Interviewer: The target is a DUF732 domain-containing protein from Mycobacterium talmoniae: MRLANLLAPLVGLGVTLASPAHATGPTDTEFLHTLDQAQITYTSPDAAISYAQRVCQALDDDKPDKDILSLMISDNPTLLEWQAGAFLGASVAAYCPQHNR

The starting binder is a nanobody: QVQLQESGGGLVQAGGSLRLSCAASGRTRFIFTSGWYRQAPGKERELVATISMLGSTEYADSVRGRFTIARDNAKNTVYLQMNSLNPEDTAVYYCNAIALTQGGGPITDYWGQGTQVTVSS

Computed backbone of the complex, before any changes:
Amino acid sequence: MRLANLLAPLVGLGVTLASPAHATGPTDTEFLHTLDQAQITYTSPDAAISYAQRVCQALDDDKPDKDILSLMISDNPTLLEWQAGAFLGASVAAYCPQHNR
Amino acid sequence: QVQLQESGGGLVQAGGSLRLSCAASGRTRFIFTSGWYRQAPGKERELVATISMLGSTEYADSVRGRFTIARDNAKNTVYLQMNSLNPEDTAVYYCNAIALTQGGGPITDYWGQGTQVTVSS
Repeated sequence: MRLANLLAPLVGLGVTLASPAHATGPTDTEFLHTLDQAQITYTSPDAAISYAQRVCQALDDDKPDKDILSLMISDNPTLLEWQAGAFLGASVAAYCPQHNR
Repeated sequence: QVQLQESGGGLVQAGGSLRLSCAASGRTRFIFTSGWYRQAPGKERELVATISMLGSTEYADSVRGRFTIARDNAKNTVYLQMNSLNPEDTAVYYCNAIALTQGGGPITDYWGQGTQVTVSS
């Protein structure tokens, strides 16, 4: 089974925001490690982190988990449902823990 | 932290029906895949049926057309309706869920302790 190689720019989660200057810290390292364990591939660490921040923005905007997961799969058609969930969980843990319910 | 509890197993005559239930308790954020597996004595555990978060189902060839998996999200419960049972269906049936728990931990497999189904001829 071949997994999606890229987390493509999101359609439907809003405009791409300028990322802050990227320095990979311990939080980023744990986040990226979780993606690797779920066999989620990405263009670059910055792209994955930017995507996670957009997931957090969607949660800030009260978008339901199901809609976020469906958008991830739509943007990345070879991404499996559990991988989308792993990305969601990792994003929340790393970048928006206020959304751990 | 999350427990899966199977129920509905028992003894049934060949040709009969049973409905298994699997209730999830504890704090789950989202359940992605639920499924039923079975293990007869001396055999490897085998997949019986799965249901995805979008409702897509898969069945082992040996049960296709006889068994139906369904999910009730309001009750956090997954069902396996088993019709036209035969003695080869005799096994311990295990519920499985792949879920994200509250608290943001990694996606984890959860397993029930199993329920015995015995089909007499």

Where do they meet?

Designer: On a mostly helical surface. Numbering runs sequentially along each chain, without an antibody scheme. In the binder's CDR1 loop, Arg29 forms a salt bridge with target Asp65, and Phe32 rests on target Trp82 and Gly85. In CDR2, Met53 meets target Leu69, and Leu54 meets target Lys66 and Glu81. In CDR3, Leu100 lies against target Gly89. All structures and changes in binding here are computed, not measured.

Interviewer: Can F32K+S52T be regarded as beneficial for engaging the target?

Designer: Yes, it is predicted to be beneficial, and becomes the reference, the design we build on and compare against. Lys32 keeps target Trp82 but loses Gly85, and binder Leu100 slips off target Gly89. Thr52 hydrogen-bonds to target Glu81, which serine only grazed. That bond may outweigh the losses, though neither substitution is tested alone.

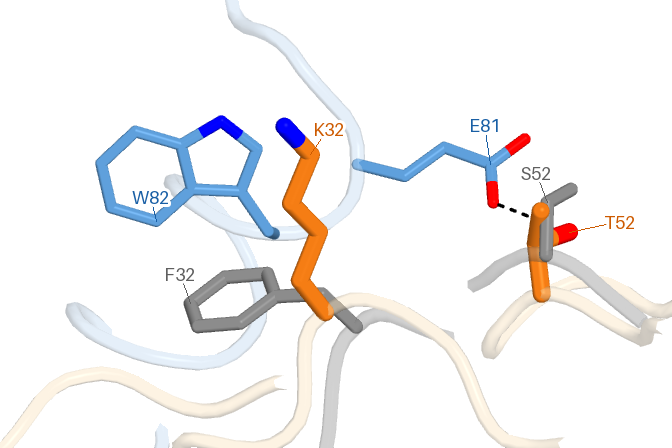
F32K+S52T by target Glu81 and Trp82, with the old binder overlaid on the new pose, old side chains gray, new ones orange and target residues blue. In every panel, a dashed line is a polar contact in that particular model; the text counts only contacts that most of the models share.

Interviewer: Does L100F leave binding intact?

Designer: Yes, and it improves predicted binding, so it stays. Leucine only skimmed the target, whereas phenylalanine settles on target Gly85 and Ala86, whose small size probably leaves room for a flat ring. Binder Gly103 also gains a backbone hydrogen bond with target Ala90.

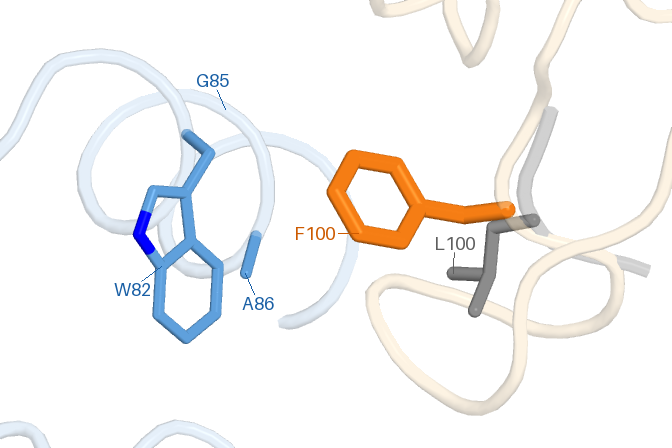
L100F by target Trp82, Gly85 and Ala86.

Interviewer: How does L54A+G103E affect affinity?

Designer: Predicted affinity falls sharply, and the mutant cannot be placed reliably. Leu54 lay against target Lys66, Leu69 and Glu81, while Gly103 bonded to target Ala90. Alanine may sacrifice that packing, or glutamate may crowd the backbone contact.

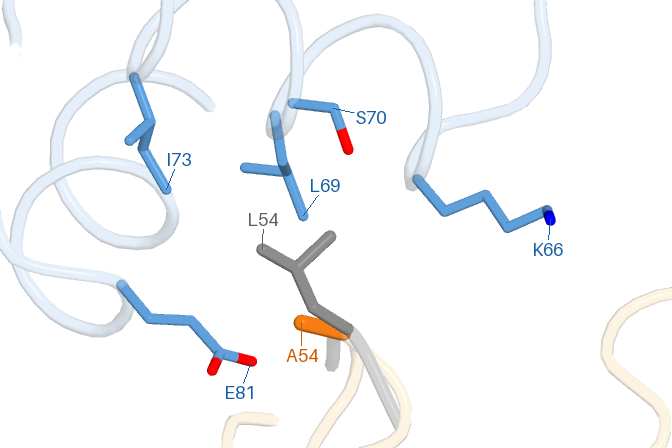
L54A overlaid on the earlier pose, by target Lys66, Leu69 and Glu81.

Interviewer: Is the G104F mutant an improvement over the reference?

Designer: No, it is predicted to be a large step backward. Where glycine made only glancing contact, the ring presses on target Thr34, Gln37, Ala38, Ala86 and Ala90, but binder Gly103 loses its backbone bond. The bulk probably displaces the loop, so added contact need not help.

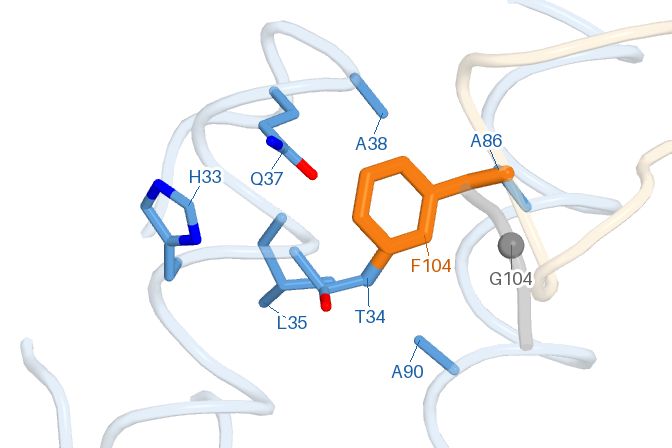
G104F among target Thr34, Gln37, Ala38, Ala86 and Ala90.

Interviewer: Is T28S+G103F beneficial?

Designer: No, it is modelled as highly detrimental, with no dependable pose. Thr28 only brushed target Arg101, so I suspect the ring replacing Gly103, whose backbone bonded to target Ala90, but the pair cannot settle that.

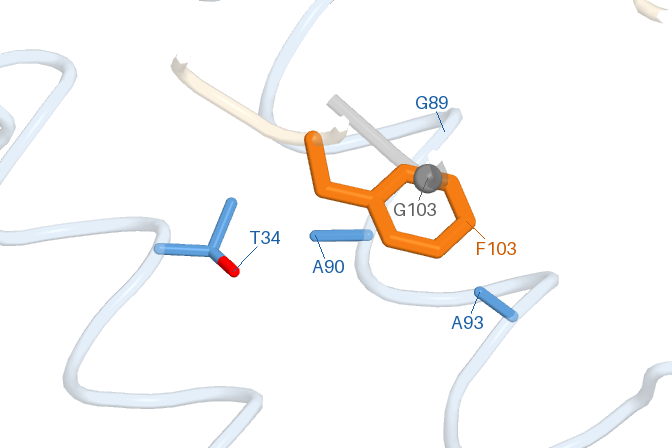
G103F by target Thr34, Gly89 and Ala90.

Interviewer: Does binding survive R29K+T52E?

Designer: No, predicted binding is severely impaired and the placement is uncertain. Arg29 paired with target Asp65 and bonded to the backbone of target His99, an arrangement lysine may not reproduce. Glu52 also puts an acid where threonine bonded to target Glu81, inviting repulsion.

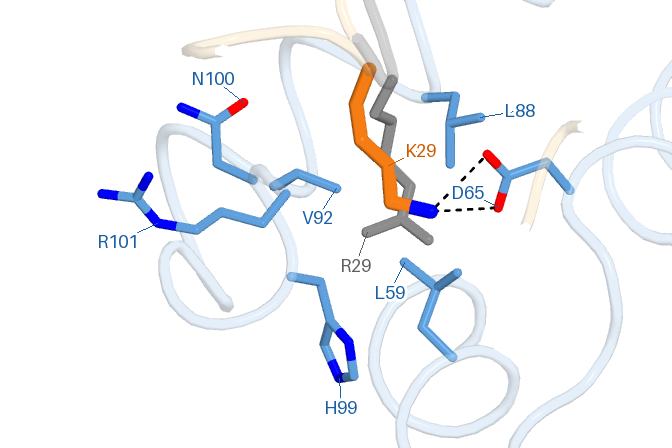
R29K by target Asp65, His99 and Arg101.

Interviewer: Evaluate the effect of T28N+L54F on affinity.

Designer: Computed affinity drops steeply, and no convincing complex emerges. Thr28 had little contact to lose, while Leu54 fitted against target Lys66, Leu69 and Glu81. A ring may be too large there, although Asn28 could contribute.

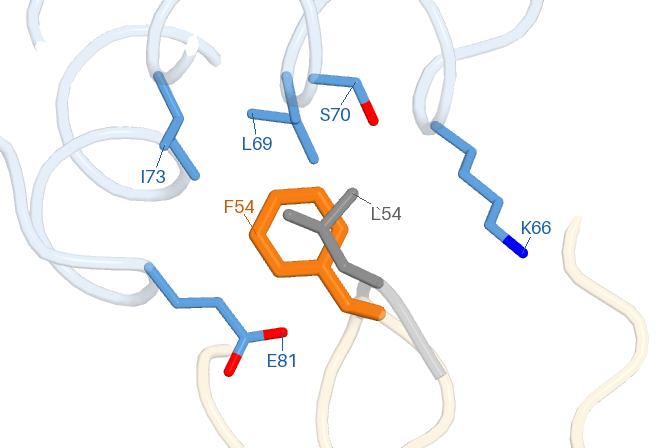
L54F by target Lys66, Leu69 and Glu81.

Interviewer: Does M53K+G105A improve on the reference?

Designer: Yes, it is a predicted improvement, and both substitutions carry forward. Like methionine, Lys53 touches target Leu69 and bonds through its backbone to target Glu81, but it loses target Gly85. Ala105 adds a faint contact with target Gln37. These small shifts do not explain the gain.

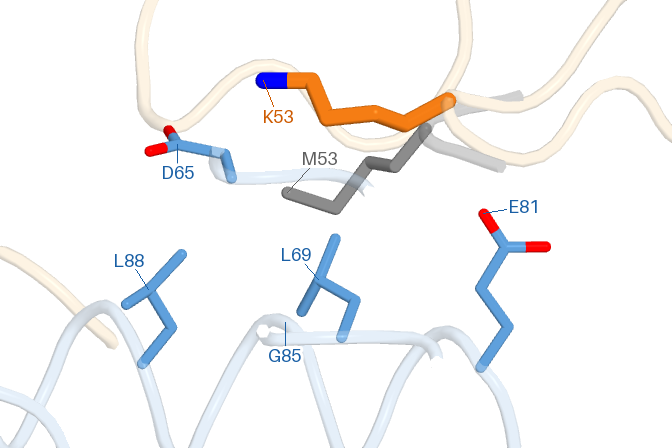
M53K by target Asp65, Leu69, Glu81 and Gly85.

Interviewer: Can R27L+R29Q be considered beneficial?

Designer: No, the prediction is strongly detrimental, without a trustworthy pose. Leucine cannot replace Arg27's hydrogen bond to target Asn100, and neutral glutamine cannot replace Arg29's salt bridge to target Asp65. Either loss could matter.

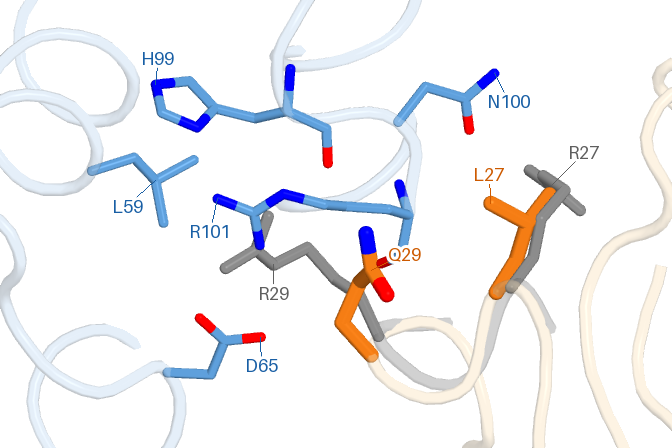
R27L+R29Q overlaid on the earlier pose, by target Asp65, His99 and Asn100.

Interviewer: Does G104S+P106D preserve binding?

Designer: Yes, and predicted binding improves greatly, making this the reference. Pro106 had no stable contact, whereas Asp106 hydrogen-bonds to target Gln37. Ser104 touches the target only lightly. Binder Ala105 now rests on target Ala38, while binder Lys53 leaves target Leu69. The pair may seat CDR3 better against the helix.

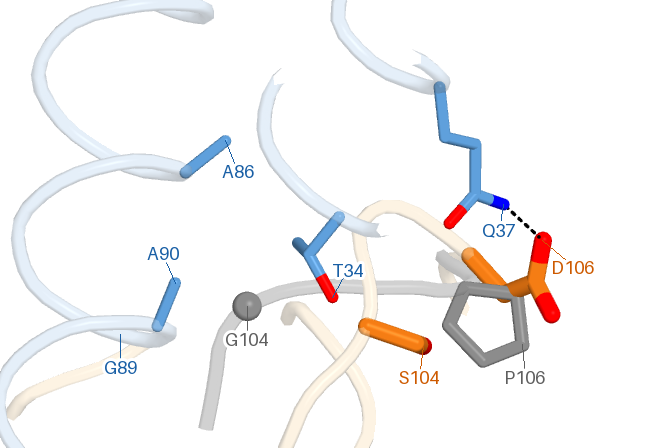
G104S+P106D by target Thr34 and Gln37.

Interviewer: What does R27E+T28K do to affinity?

Designer: Expected affinity decreases greatly, and the pose is unresolved. Arg27 bonded to target Asn100, and Thr28 sat near target Arg101. Reversing the charge at 27 may disrupt that bond, and Lys28 may repel the target's arginine.

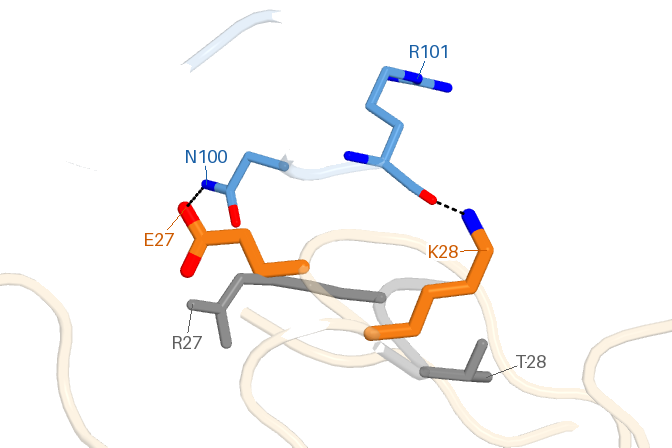
R27E+T28K by target Asn100 and Arg101.

Interviewer: Is T28W+K53R better than the reference?

Designer: No, it is a predicted step backward. Trp28 leans on target Arg101, which threonine hardly reached, and Arg53 adds a salt bridge to target Asp65 while keeping the backbone bond to target Glu81. These contacts look favorable and do not account for the decline.

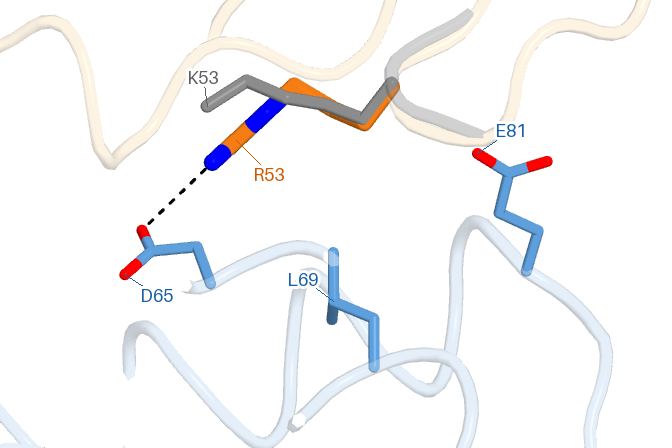
K53R by target Asp65, Leu69 and Glu81.

Interviewer: Does G26N+F30W benefit engagement of the target?

Designer: No, it is computed to be very detrimental, leaving no reliable placement. Gly26 grazed target Arg101, while Phe30 nestled against target Gly89, Val92 and Asn100. Tryptophan may overfill that space, or the loop may need glycine's flexibility.

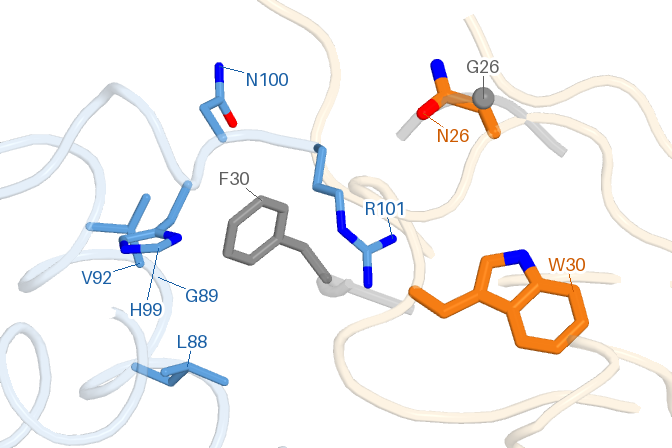
G26N+F30W overlaid on the earlier pose, by target Gly89, Val92, Asn100 and Arg101.

Interviewer: Does R29I+G103E leave binding intact?

Designer: No, it badly impairs predicted binding, and the arrangement is unclear. Isoleucine cannot make Arg29's salt bridge with target Asp65. Gly103, whose backbone bonds to target Thr34 in the current reference, may have no room for glutamate.

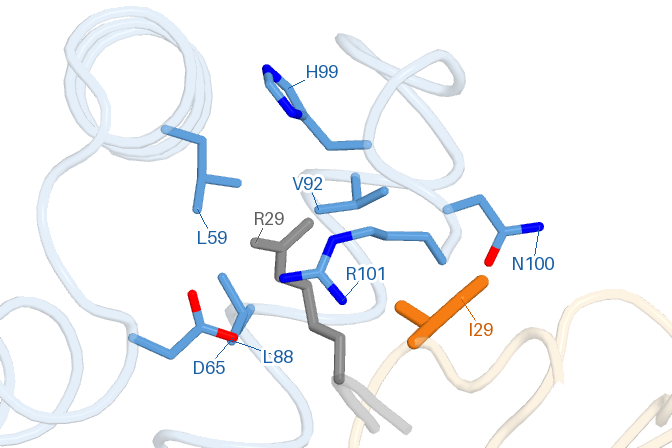
R29I overlaid on the earlier pose, by target Asp65, His99 and Arg101.

Interviewer: How does affinity respond to R27Q?

Designer: Modelled affinity decreases. Arg27's hydrogen bond to target Asn100 gives way to faint contacts with that residue and target Arg101. This substitution comes alone, so it suggests that arginine's reach or charge matters here.

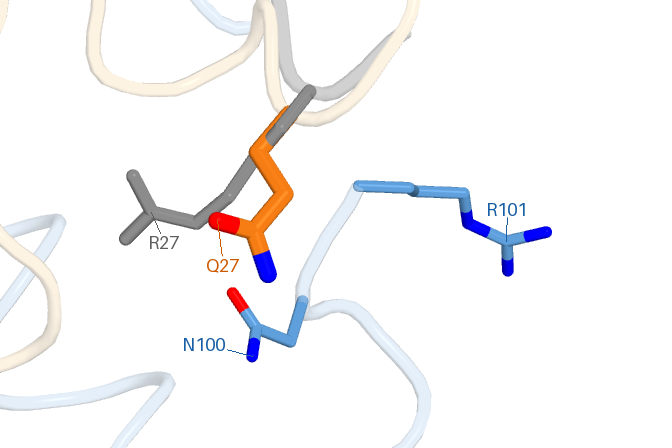
R27Q by target Asn100 and Arg101.

Interviewer: Is the A105V+D106F mutant an improvement?

Designer: No, the prediction is a step backward. Val105 still lies against target Gln37 and Ala38, but Phe106 finds no lasting partner. The hydrogen bonds to target Gln37 from Ala105's backbone and from Asp106 both disappear, which plausibly explains the result.

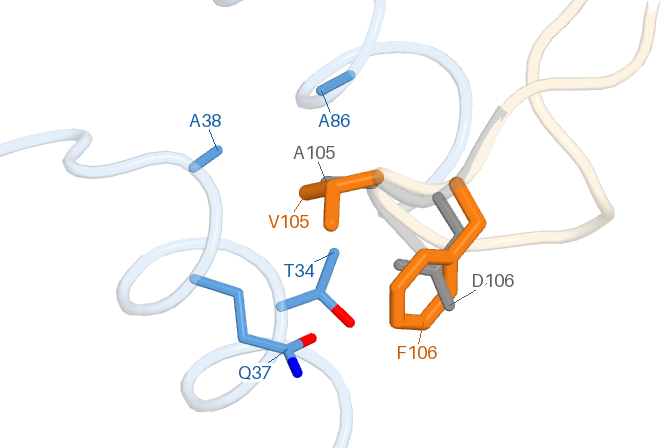
A105V+D106F by target Gln37 and Ala38.

Interviewer: Can I98P be regarded as beneficial?

Designer: No, it is predicted to be inconsequential, and the reference keeps isoleucine. Neither residue makes sustained contact with the target, which may be why so little changes.

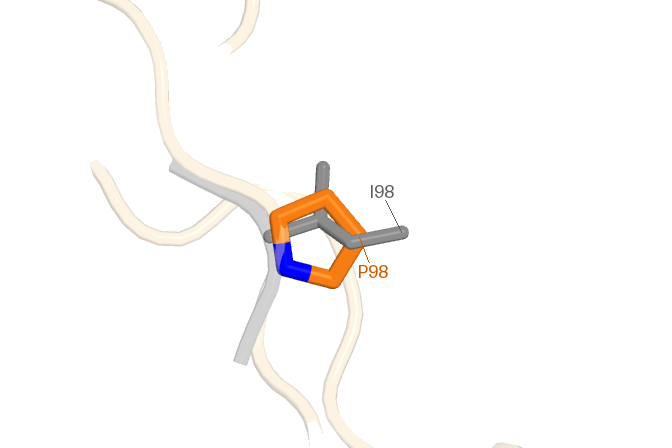
I98P, with no target residue close enough to draw.

Interviewer: Which design comes out best overall?

Designer: The one carrying F32K+S52T+M53K+L100F+G104S+G105A+P106D. It is predicted to bind far better than the start, with a confidently modelled interface.

Its sequence is: QVQLQESGGGLVQAGGSLRLSCAASGRTRFIKTSGWYRQAPGKERELVATITKLGSTEYADSVRGRFTIARDNAKNTVYLQMNSLNPEDTAVYYCNAIAFTQGSADITDYWGQGTQVTVSS

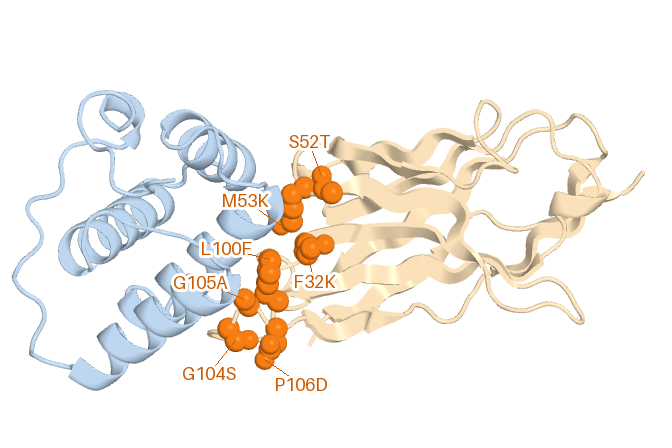
The final complex, with the target pale blue, the binder pale orange and side chains that differ from the start as orange spheres.

Interviewer: What does this target want from a binder?

Designer: In CDR1, the predictions favor Arg27 reaching target Asn100, Arg29 pairing with target Asp65, and Phe30 against target Gly89 and Val92. In CDR2, they favor a small hydrogen-bonding residue at 52 for target Glu81, and leucine at 54 against target Lys66 and Leu69. In CDR3, they favor an aromatic ring at 100 over target Gly85 and Ala86, glycine at 103, small residues at 104 and 105, and aspartate at 106 to bond with target Gln37.

They argue against replacing either of those arginines, resizing Leu54, putting an acid opposite target Glu81, or adding bulk at binder positions 103 to 105. The evidence is most direct at 27, 100 and 104, where substitutions come singly, and the rest is inferred from pairs.